# Fitting a helical minibinder to UPF0122 protein STABA_v1c08540

The surface covered on the target, UPF0122 protein STABA_v1c08540 from Entomoplasmatales, was built mostly from helices. It stretched from a mixed patch of aromatic, aliphatic and acidic side chains to a largely nonpolar face on the C-terminal helices. The minibinder lay across it with two helices and a trailing loop. All structures and effects on binding described here were computed, not measured, and may be mistaken.

Target sequence: MSNINKNEEISSLYDYYKELLTEKQKEYFELYYFEDLTFQEIGEQLGISKNAVFDSINKTINNLKDFENKLHIKEKNDFIKQQIDNFKESKINIEVLIRNIEEEI

Starting binder: SNETRVARIIRKFEAEYRYLLREVARLRDAARRGAPNPDERRRIARLLQLSADFVAARIRFFKKLLALLRENRRARARGGGSEEAHVAPFR

Predicted starting complex, target first:
Amino acid sequence: MSNINKNEEISSLYDYYKELLTEKQKEYFELYYFEDLTFQEIGEQLGISKNAVFDSINKTINNLKDFENKLHIKEKNDFIKQQIDNFKESKINIEVLIRNIEEEI
Amino acid sequence: SNETRVARIIRKFEAEYRYLLREVARLRDAARRGAPNPDERRRIARLLQLSADFVAARIRFFKKLLALLRENRRARARGGGSEEAHVAPFR
Repeated sequence: MSNINKNEEISSLYDYYKELLTEKQKEYFELYYFEDLTFQEIGEQLGISKNAVFDSINKTINNLKDFENKLHIKEKNDFIKQQIDNFKESKINIEVLIRNIEEEI
Repeated sequence: SNETRVARIIRKFEAEYRYLLREVARLRDAARRGAPNPDERRRIARLLQLSADFVAARIRFFKKLLALLRENRRARARGGGSEEAHVAPFR
């Protein structure tokens, strides 16, 4: 059984789109990604095979990517949020903030 | 001026917000009236509502920024102070 690549992109997609997932999808995803349980440990905890856990998490990742490909909510929001946060943290000044936002809209 | 530019940014986000809310209402109404794929329409409406919530947060931020720019202009006019790039903290 191979590992699923845990990366920041997938965790970010989850944060944007978790409202569209079933409760079971959220539970398996969070046990794997946030609690760092293995597929075997999740399967033992929930009384299912590790292959079923792997299939569920992989399907969830594909659903998250498909949502983003159709809706682009993460892409649209991440840039603007980052500019606002950079401004609040004094990493950019007001002129840079305004310019960067104007270029996006 | 920065004040005018921020006001324009706010108006663009307000237009986007209104568009998103109209689409949410349209999808929910269609699902209630028996249009095809009602659960899919409700799911998409939830996503668009989330997007609208992000836009609302941006509007709130830029409205605070606009207010600070206006106060800075008024303070400069009263005191004859120099033009300075500065940021008032938020929250």

Each variant was made from the working design, meaning the best design up to that point, and compared with it.

## Along the target's C-terminal helices

R5N/S51Q was predicted to be beneficial and became the working design. On the binder's first helix, Arg5 had formed salt bridges with target Glu95 and Glu102; Asn5 gave these up but still touched target Ile98. On the second helix, Ser51 had only grazed target Ile73, whereas the longer Gln51 reached target Asn77 with a hydrogen bond. That bond may have helped, although the two substitutions were not separated.

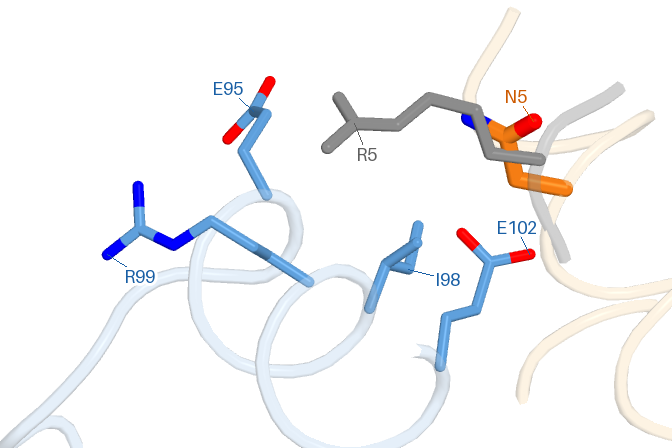
R5N near target Glu95, Ile98 and Glu102, with the old side chain in gray, the new one in orange and target residues in blue. Only one of the repeated predictions is pictured each time, with dashes for its possible hydrogen bonds; the text counts only contacts that most of the models share.

With L65S, predicted affinity fell sharply. Binder Leu65 had rested against target Phe87 and Ile94, while serine made no lasting contact. Binder Asn2 also lost target Ile94 and Glu95, and binder Phe62 lost target Ile101. A hydroxyl group is probably a poor match for this oily patch, which offers little to replace its hydrogen bonds with water.

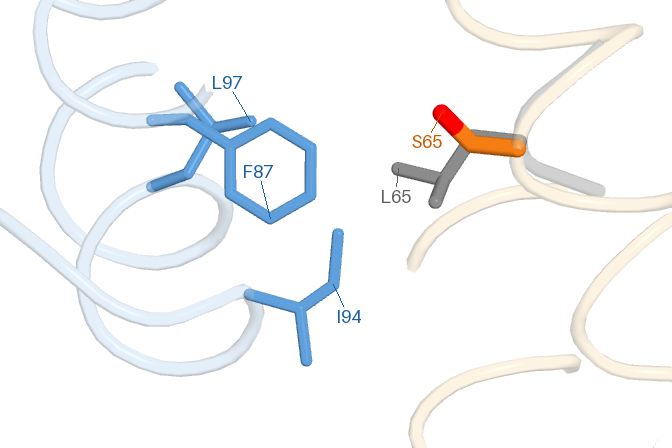
L65S beside target Phe87, Ile94 and Leu97.

R58N raised predicted affinity and was carried forward. Binder Arg58 had hydrogen-bonded to target Asn77 and leaned on target Ile80, while Asn58 only brushed target Ile80 and Ile84. Binder Phe54 meanwhile exchanged target Tyr16 for Ile80. Removing a long, charged side chain from beside the isoleucines may have been worth more than its hydrogen bond.

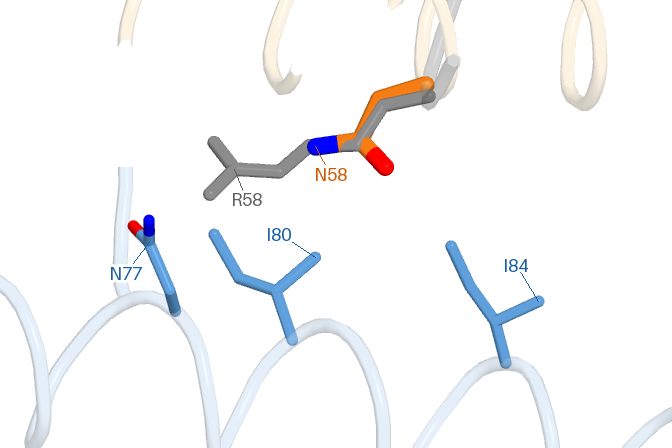
R58N with target Asn77, Ile80 and Ile84.

## The ends and middle of the binder's second helix

The pair R43Q/L69D was predicted to be deleterious. Binder Arg43 had lain against target Glu19 and Leu20, which glutamine scarcely reached. At the other end of the helix, binder Leu69 had covered target Ile94, and the short, charged aspartate found no steady partner. The hydrogen bond from binder Asn2 to target Glu95 also disappeared. Either end could have caused the decline.

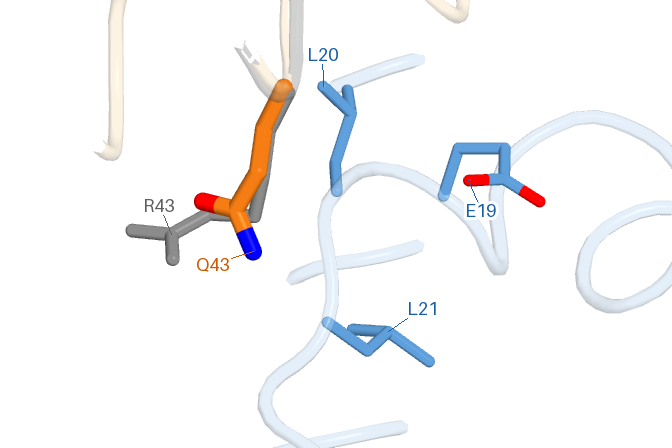
R43Q beside target Glu19, Leu20 and Leu21.

Predicted affinity fell steeply with F62D. Binder Phe62 had packed against target Leu97 and Ile101. The variant could not be placed reliably on the target, so its contacts were unknown. A likely explanation is that aspartate removed a broad nonpolar surface and introduced a charge that would be costly to bury.

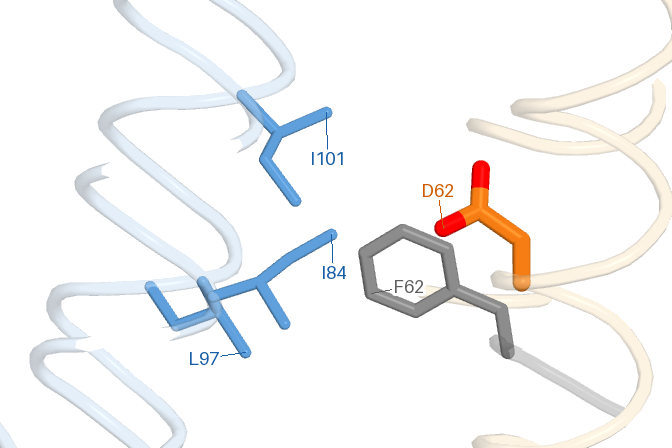
F62D with target Ile84, Leu97 and Ile101.

R43M/I44R was predicted to be strongly deleterious. Binder Met43 touched target Phe67 in place of Glu19 and Leu20. Next door, binder Ile44 had also contacted target Leu20, but Arg44 held no stable contact. Uncovering that leucine from both positions may have been costly, though the share of each substitution was unclear.

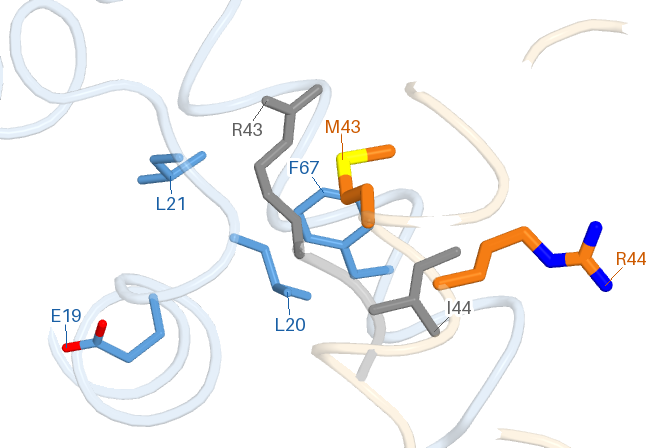
R43M/I44R near target Glu19, Leu20 and Phe67.

For I9M/R43K, predicted affinity fell. Binder Met9 met the same target residues as Ile9, namely Ile98, Ile101 and Glu102, while Lys43 kept target Leu20 but lost Glu19. Even conservative substitutions can carry a cost: methionine is more flexible than isoleucine, and lysine lacks arginine's broad guanidinium group. Either difference might have mattered.

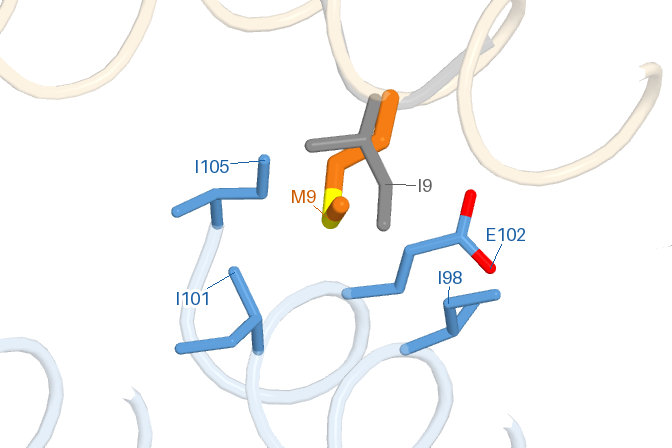
I9M against target Ile98, Ile101 and Glu102.

## Around target Tyr17 and Leu20

L47F was predicted to be neutral and was not adopted. Like leucine, binder Phe47 sat against target Tyr17, Leu20 and Ile73. Salt bridges appeared from binder Glu16 to target Lys76 and from binder Arg46 to target Glu23, but binder Arg43 lost target Glu19 and Leu20. Binder Gln51 shifted its hydrogen bond from target Asn77 to the backbone of target Tyr16. The patch seemed to accept a larger nonpolar group, with gains and losses roughly balanced.

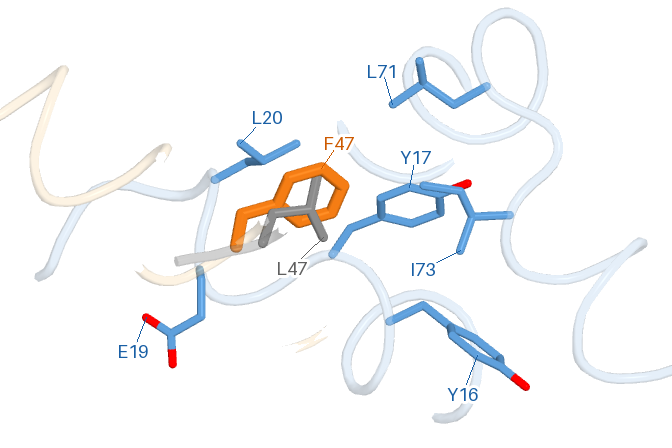
L47F among target Tyr17, Leu20, Leu71 and Ile73.

I9Y/L47K brought a large fall in predicted affinity. Binder Ile9 had fitted against target Ile98, Ile101 and Glu102, and binder Leu47 against target Tyr17, Leu20 and Ile73. No trustworthy arrangement of the new complex emerged. Tyrosine may have crowded the first site, or lysine may have put a charge into the second, but contacts could not settle the question.

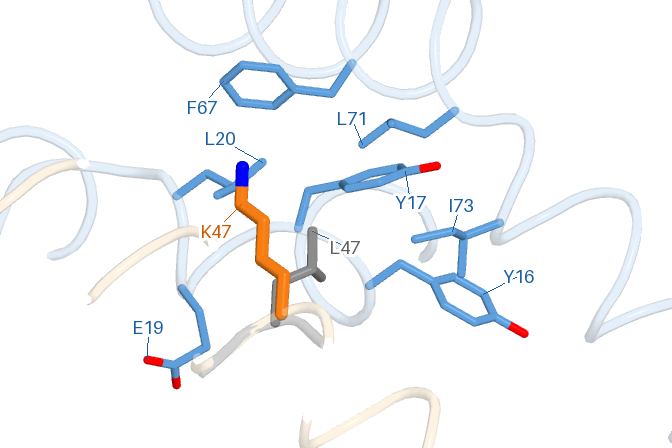
L47K, with the variant laid onto the earlier design's pose, near target Tyr17, Leu20 and Ile73.

With L47F/L50K, predicted affinity rose, and both substitutions entered the working design. Binder Phe47 kept target Tyr17 and Leu20 and traded Ile73 for Leu71. Binder Leu50 had rested on target Glu19, whereas Lys50 donated a hydrogen bond to the backbone of target Asp15. Nearby, binder Arg43 exchanged target Glu19 for Thr22, and binder Gln51 gained target Ile73. Since L47F alone had been neutral, the lysine probably supplied the benefit at this acidic edge, perhaps with help from the new ring.

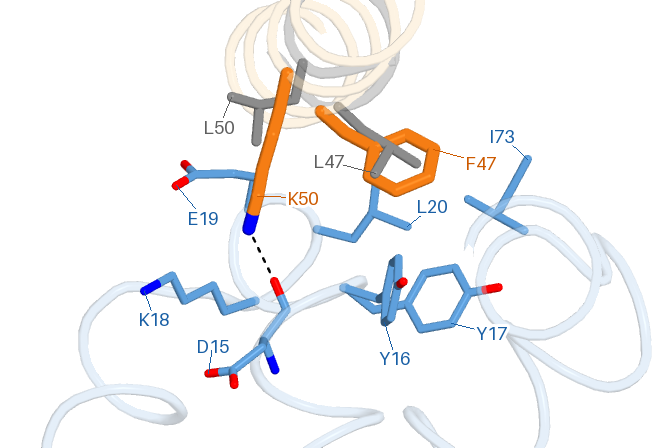
L47F/L50K with target Asp15, Tyr17, Glu19 and Leu20.

## The polar edges

N2Y/E71R left predicted affinity about the same and was not retained. Binder Tyr2 preserved the packing of Asn2 against target Ile94 and Ile98, but lay against target Glu95 instead of hydrogen-bonding to it. Binder position 71 had no steady target partner as either glutamate or arginine. At this edge, extra packing may have offset the missing bond.

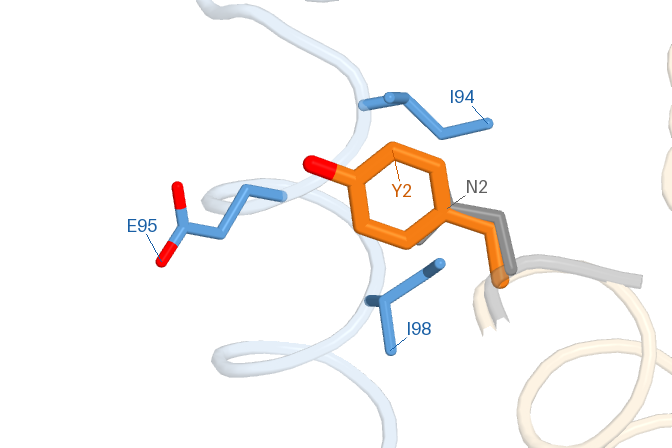
N2Y beside target Ile94, Glu95 and Ile98.

K50I was predicted to be deleterious. The isoleucine side chain could not hydrogen-bond to the backbone of target Asp15 and hardly reached target Glu19. Among other shifts, binder Phe54 left target Asn77 and Ile80 for Tyr16. This single substitution supported the idea that a long hydrogen-bond donor suited binder position 50 better than a nonpolar side chain.

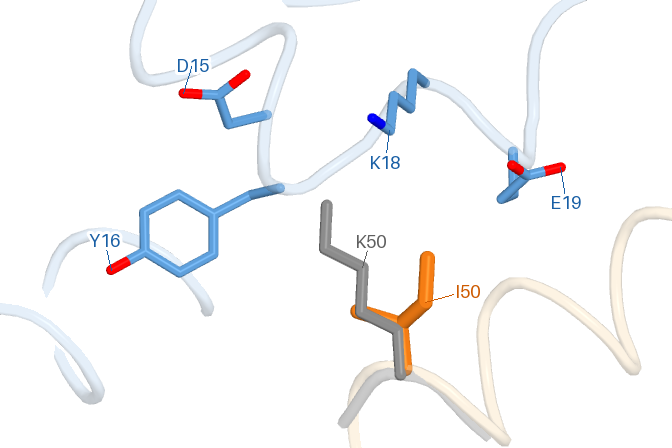
K50I near target Asp15, Tyr16 and Glu19.

## The nonpolar face around target Ile84 and Ile101

Predicted affinity fell with F61M/L69E. The ring of binder Phe61 had spanned target Ile84, Phe87, Lys88 and Leu97, of which methionine retained only Ile84. Binder Glu69 still touched target Ile94, as leucine had, but placed a charge beside it. The narrower packing at position 61 was a plausible cause, although the glutamate could also have contributed.

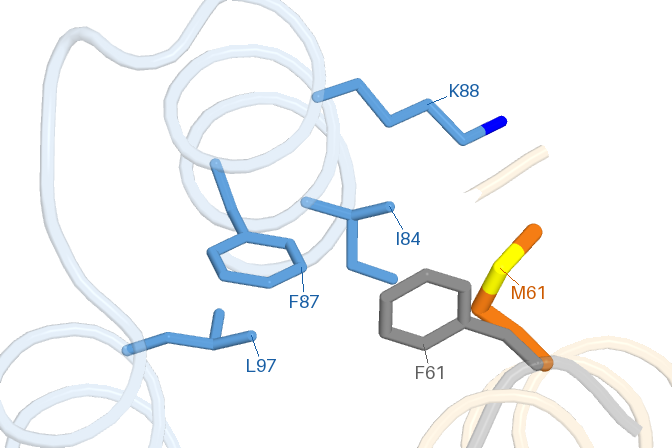
F61M among target Ile84, Phe87, Lys88 and Leu97.

The prediction for N58V/R91V was neutral, so the working design stayed as it was. Binder Val58 settled against target Ile80 and Ile84, which asparagine had only skimmed, and neither residue at binder position 91 engaged the target steadily. Valine looked like a good chemical match for the isoleucines, yet the added contacts brought no clear predicted gain.

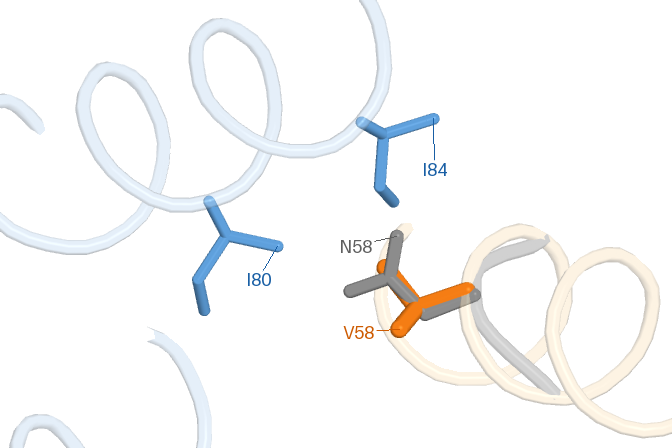
N58V beside target Ile80 and Ile84.

F13N/F62Q was predicted to be severely deleterious. Binder Phe13 had covered target Ile80, Ile101 and Ile105, and binder Phe62 had covered target Ile84, Leu97 and Ile101. Only glancing contacts remained, from Asn13 to target Ile105 and from Gln62 to target Ile101. Replacing both rings with smaller polar amides probably dismantled much of the hydrophobic core of the interface.

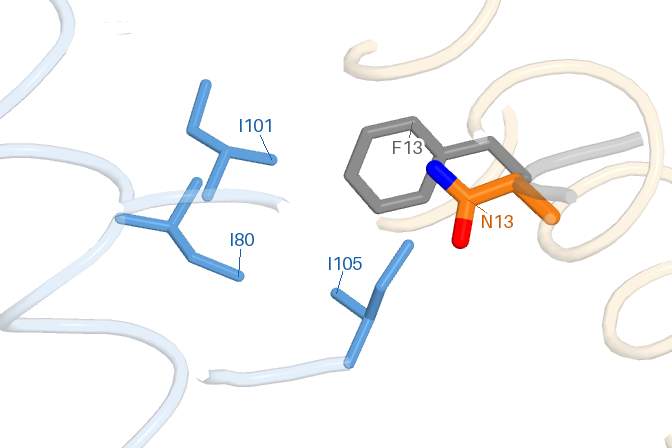
F13N with target Ile80, Ile101 and Ile105.

R8K/L65A was predicted to be neutral and was set aside. Binder Lys8 lacked the salt bridge that Arg8 had made with target Glu102, and Ala65 lacked leucine's contacts with target Phe87 and Ile94. Binder Asn2 and Leu69 also parted from target Ile94. The contacts did not explain this tolerance. Although the backgrounds differed, the contrast with L65S suggested that serine's polarity or weaker helix preference had mattered more than its small size.

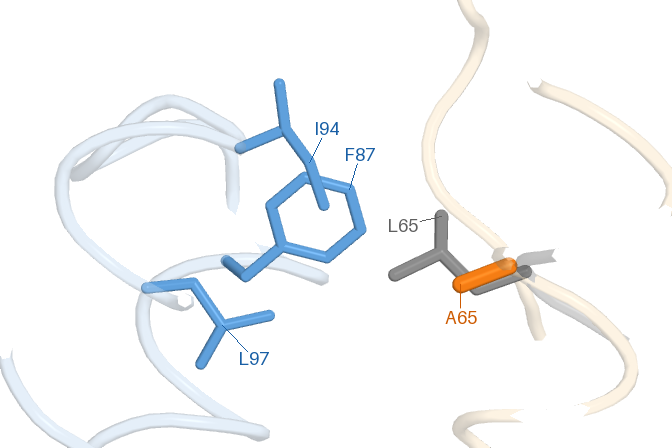
L65A near target Phe87, Ile94 and Leu97.

With F13Y/F62V, predicted affinity fell far below that of the working design. Binder Tyr13 kept target Ile101 and Ile105 but lost Ile80, while Val62 kept none of phenylalanine's steady contacts. Binder Asn2 and Asn5 lost their target contacts too. Valine was probably too short to fill the site despite being nonpolar, though tyrosine's added hydroxyl may have shared the blame.

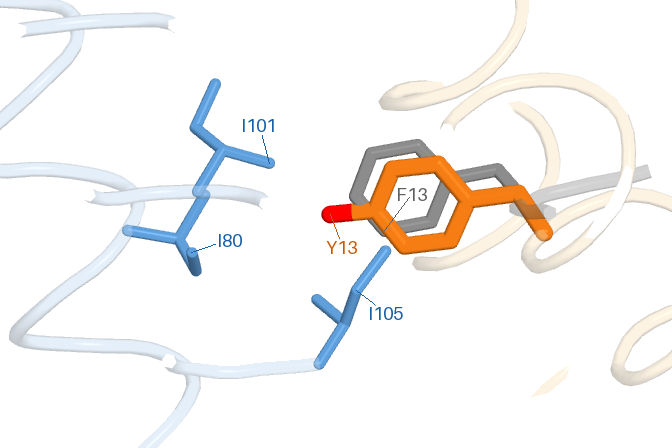
F13Y against target Ile80, Ile101 and Ile105.

## The rim and the binder's trailing loop

N5R/F90L left predicted affinity essentially unchanged and was not carried forward. Restored binder Arg5 kept the contact with target Ile98 and formed a salt bridge with target Glu102, while binder Arg8 lost its own bridge to that glutamate. In the loop, Leu90 only grazed target Phe87 and Lys88, where Phe90 had packed, but binder Val87 and Pro89 picked up target Ile94 and Lys88, respectively. Both regions seemed to trade one contact for another.

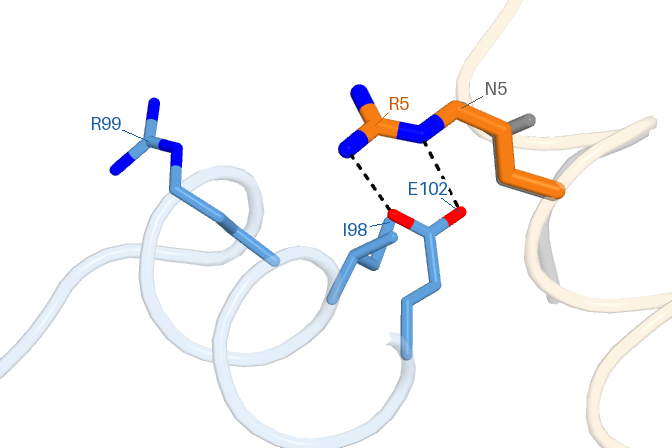
N5R beside target Ile98, Arg99 and Glu102.

F90E was predicted to be neutral and was not kept. Binder Glu90 made no persistent contact in place of the ring's packing against target Phe87 and Lys88. That packing apparently contributed little, perhaps because holding a flexible loop in place costs about as much as the contact returns.

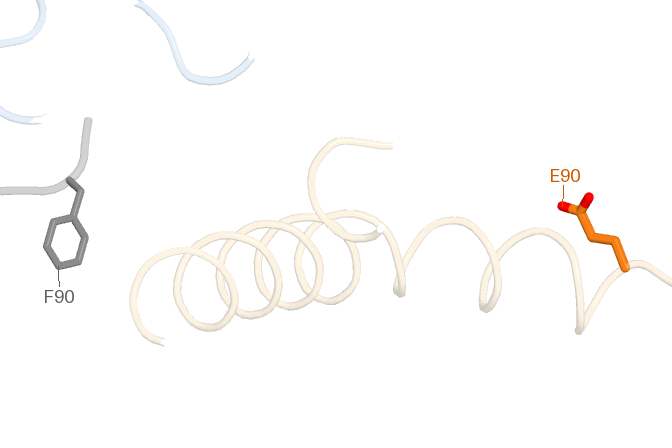
F90E, with the old binder laid onto the new pose and no target residue close enough to be drawn.

## The whole interface

The best design overall carried R5N/L47F/L50K/S51Q/R58N. Its predicted affinity was far above that of the start, and its interface was modelled with confidence.

Best design: SNETNVARIIRKFEAEYRYLLREVARLRDAARRGAPNPDERRRIARFLQKQADFVAANIRFFKKLLALLRENRRARARGGGSEEAHVAPFR

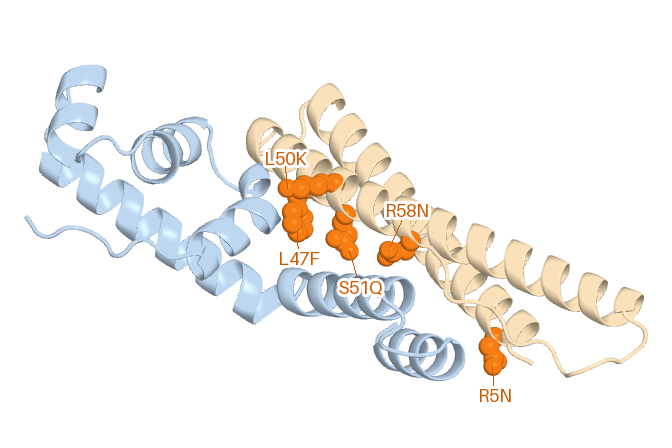
The whole final complex, with the target in pale blue, the binder in pale orange and the side chains that differ from the start as orange spheres.

The predictions favored a nonpolar core in which binder Ile9, Phe13, Phe61 and Phe62 covered the target face around Ile80, Ile84, Leu97 and Ile101. Evidence was strongest for Phe62, since every variant that replaced it fared far worse; the other three were changed only in pairs. At the patch around target Tyr17 and Leu20, binder position 47 accepted either leucine or phenylalanine.

Around that core, the predictions favored Lys50 reaching the backbone of target Asp15, and a compact, uncharged asparagine or valine at binder position 58. Paired substitutions gave less direct support to binder Gln51 bonding with target Asn77, binder Arg43 beside target Leu20, and binder Leu69 on target Ile94. Binder positions 2, 5, 8, 71, 90 and 91 appeared more forgiving.

The changes to avoid, by these predictions, were shrinking the binder's core rings or making them polar, and placing serine at position 65 or isoleucine at position 50. Variants that included a charge at binder position 44, 47 or 69 also lost predicted affinity, so nonpolar side chains remained the safer choice there.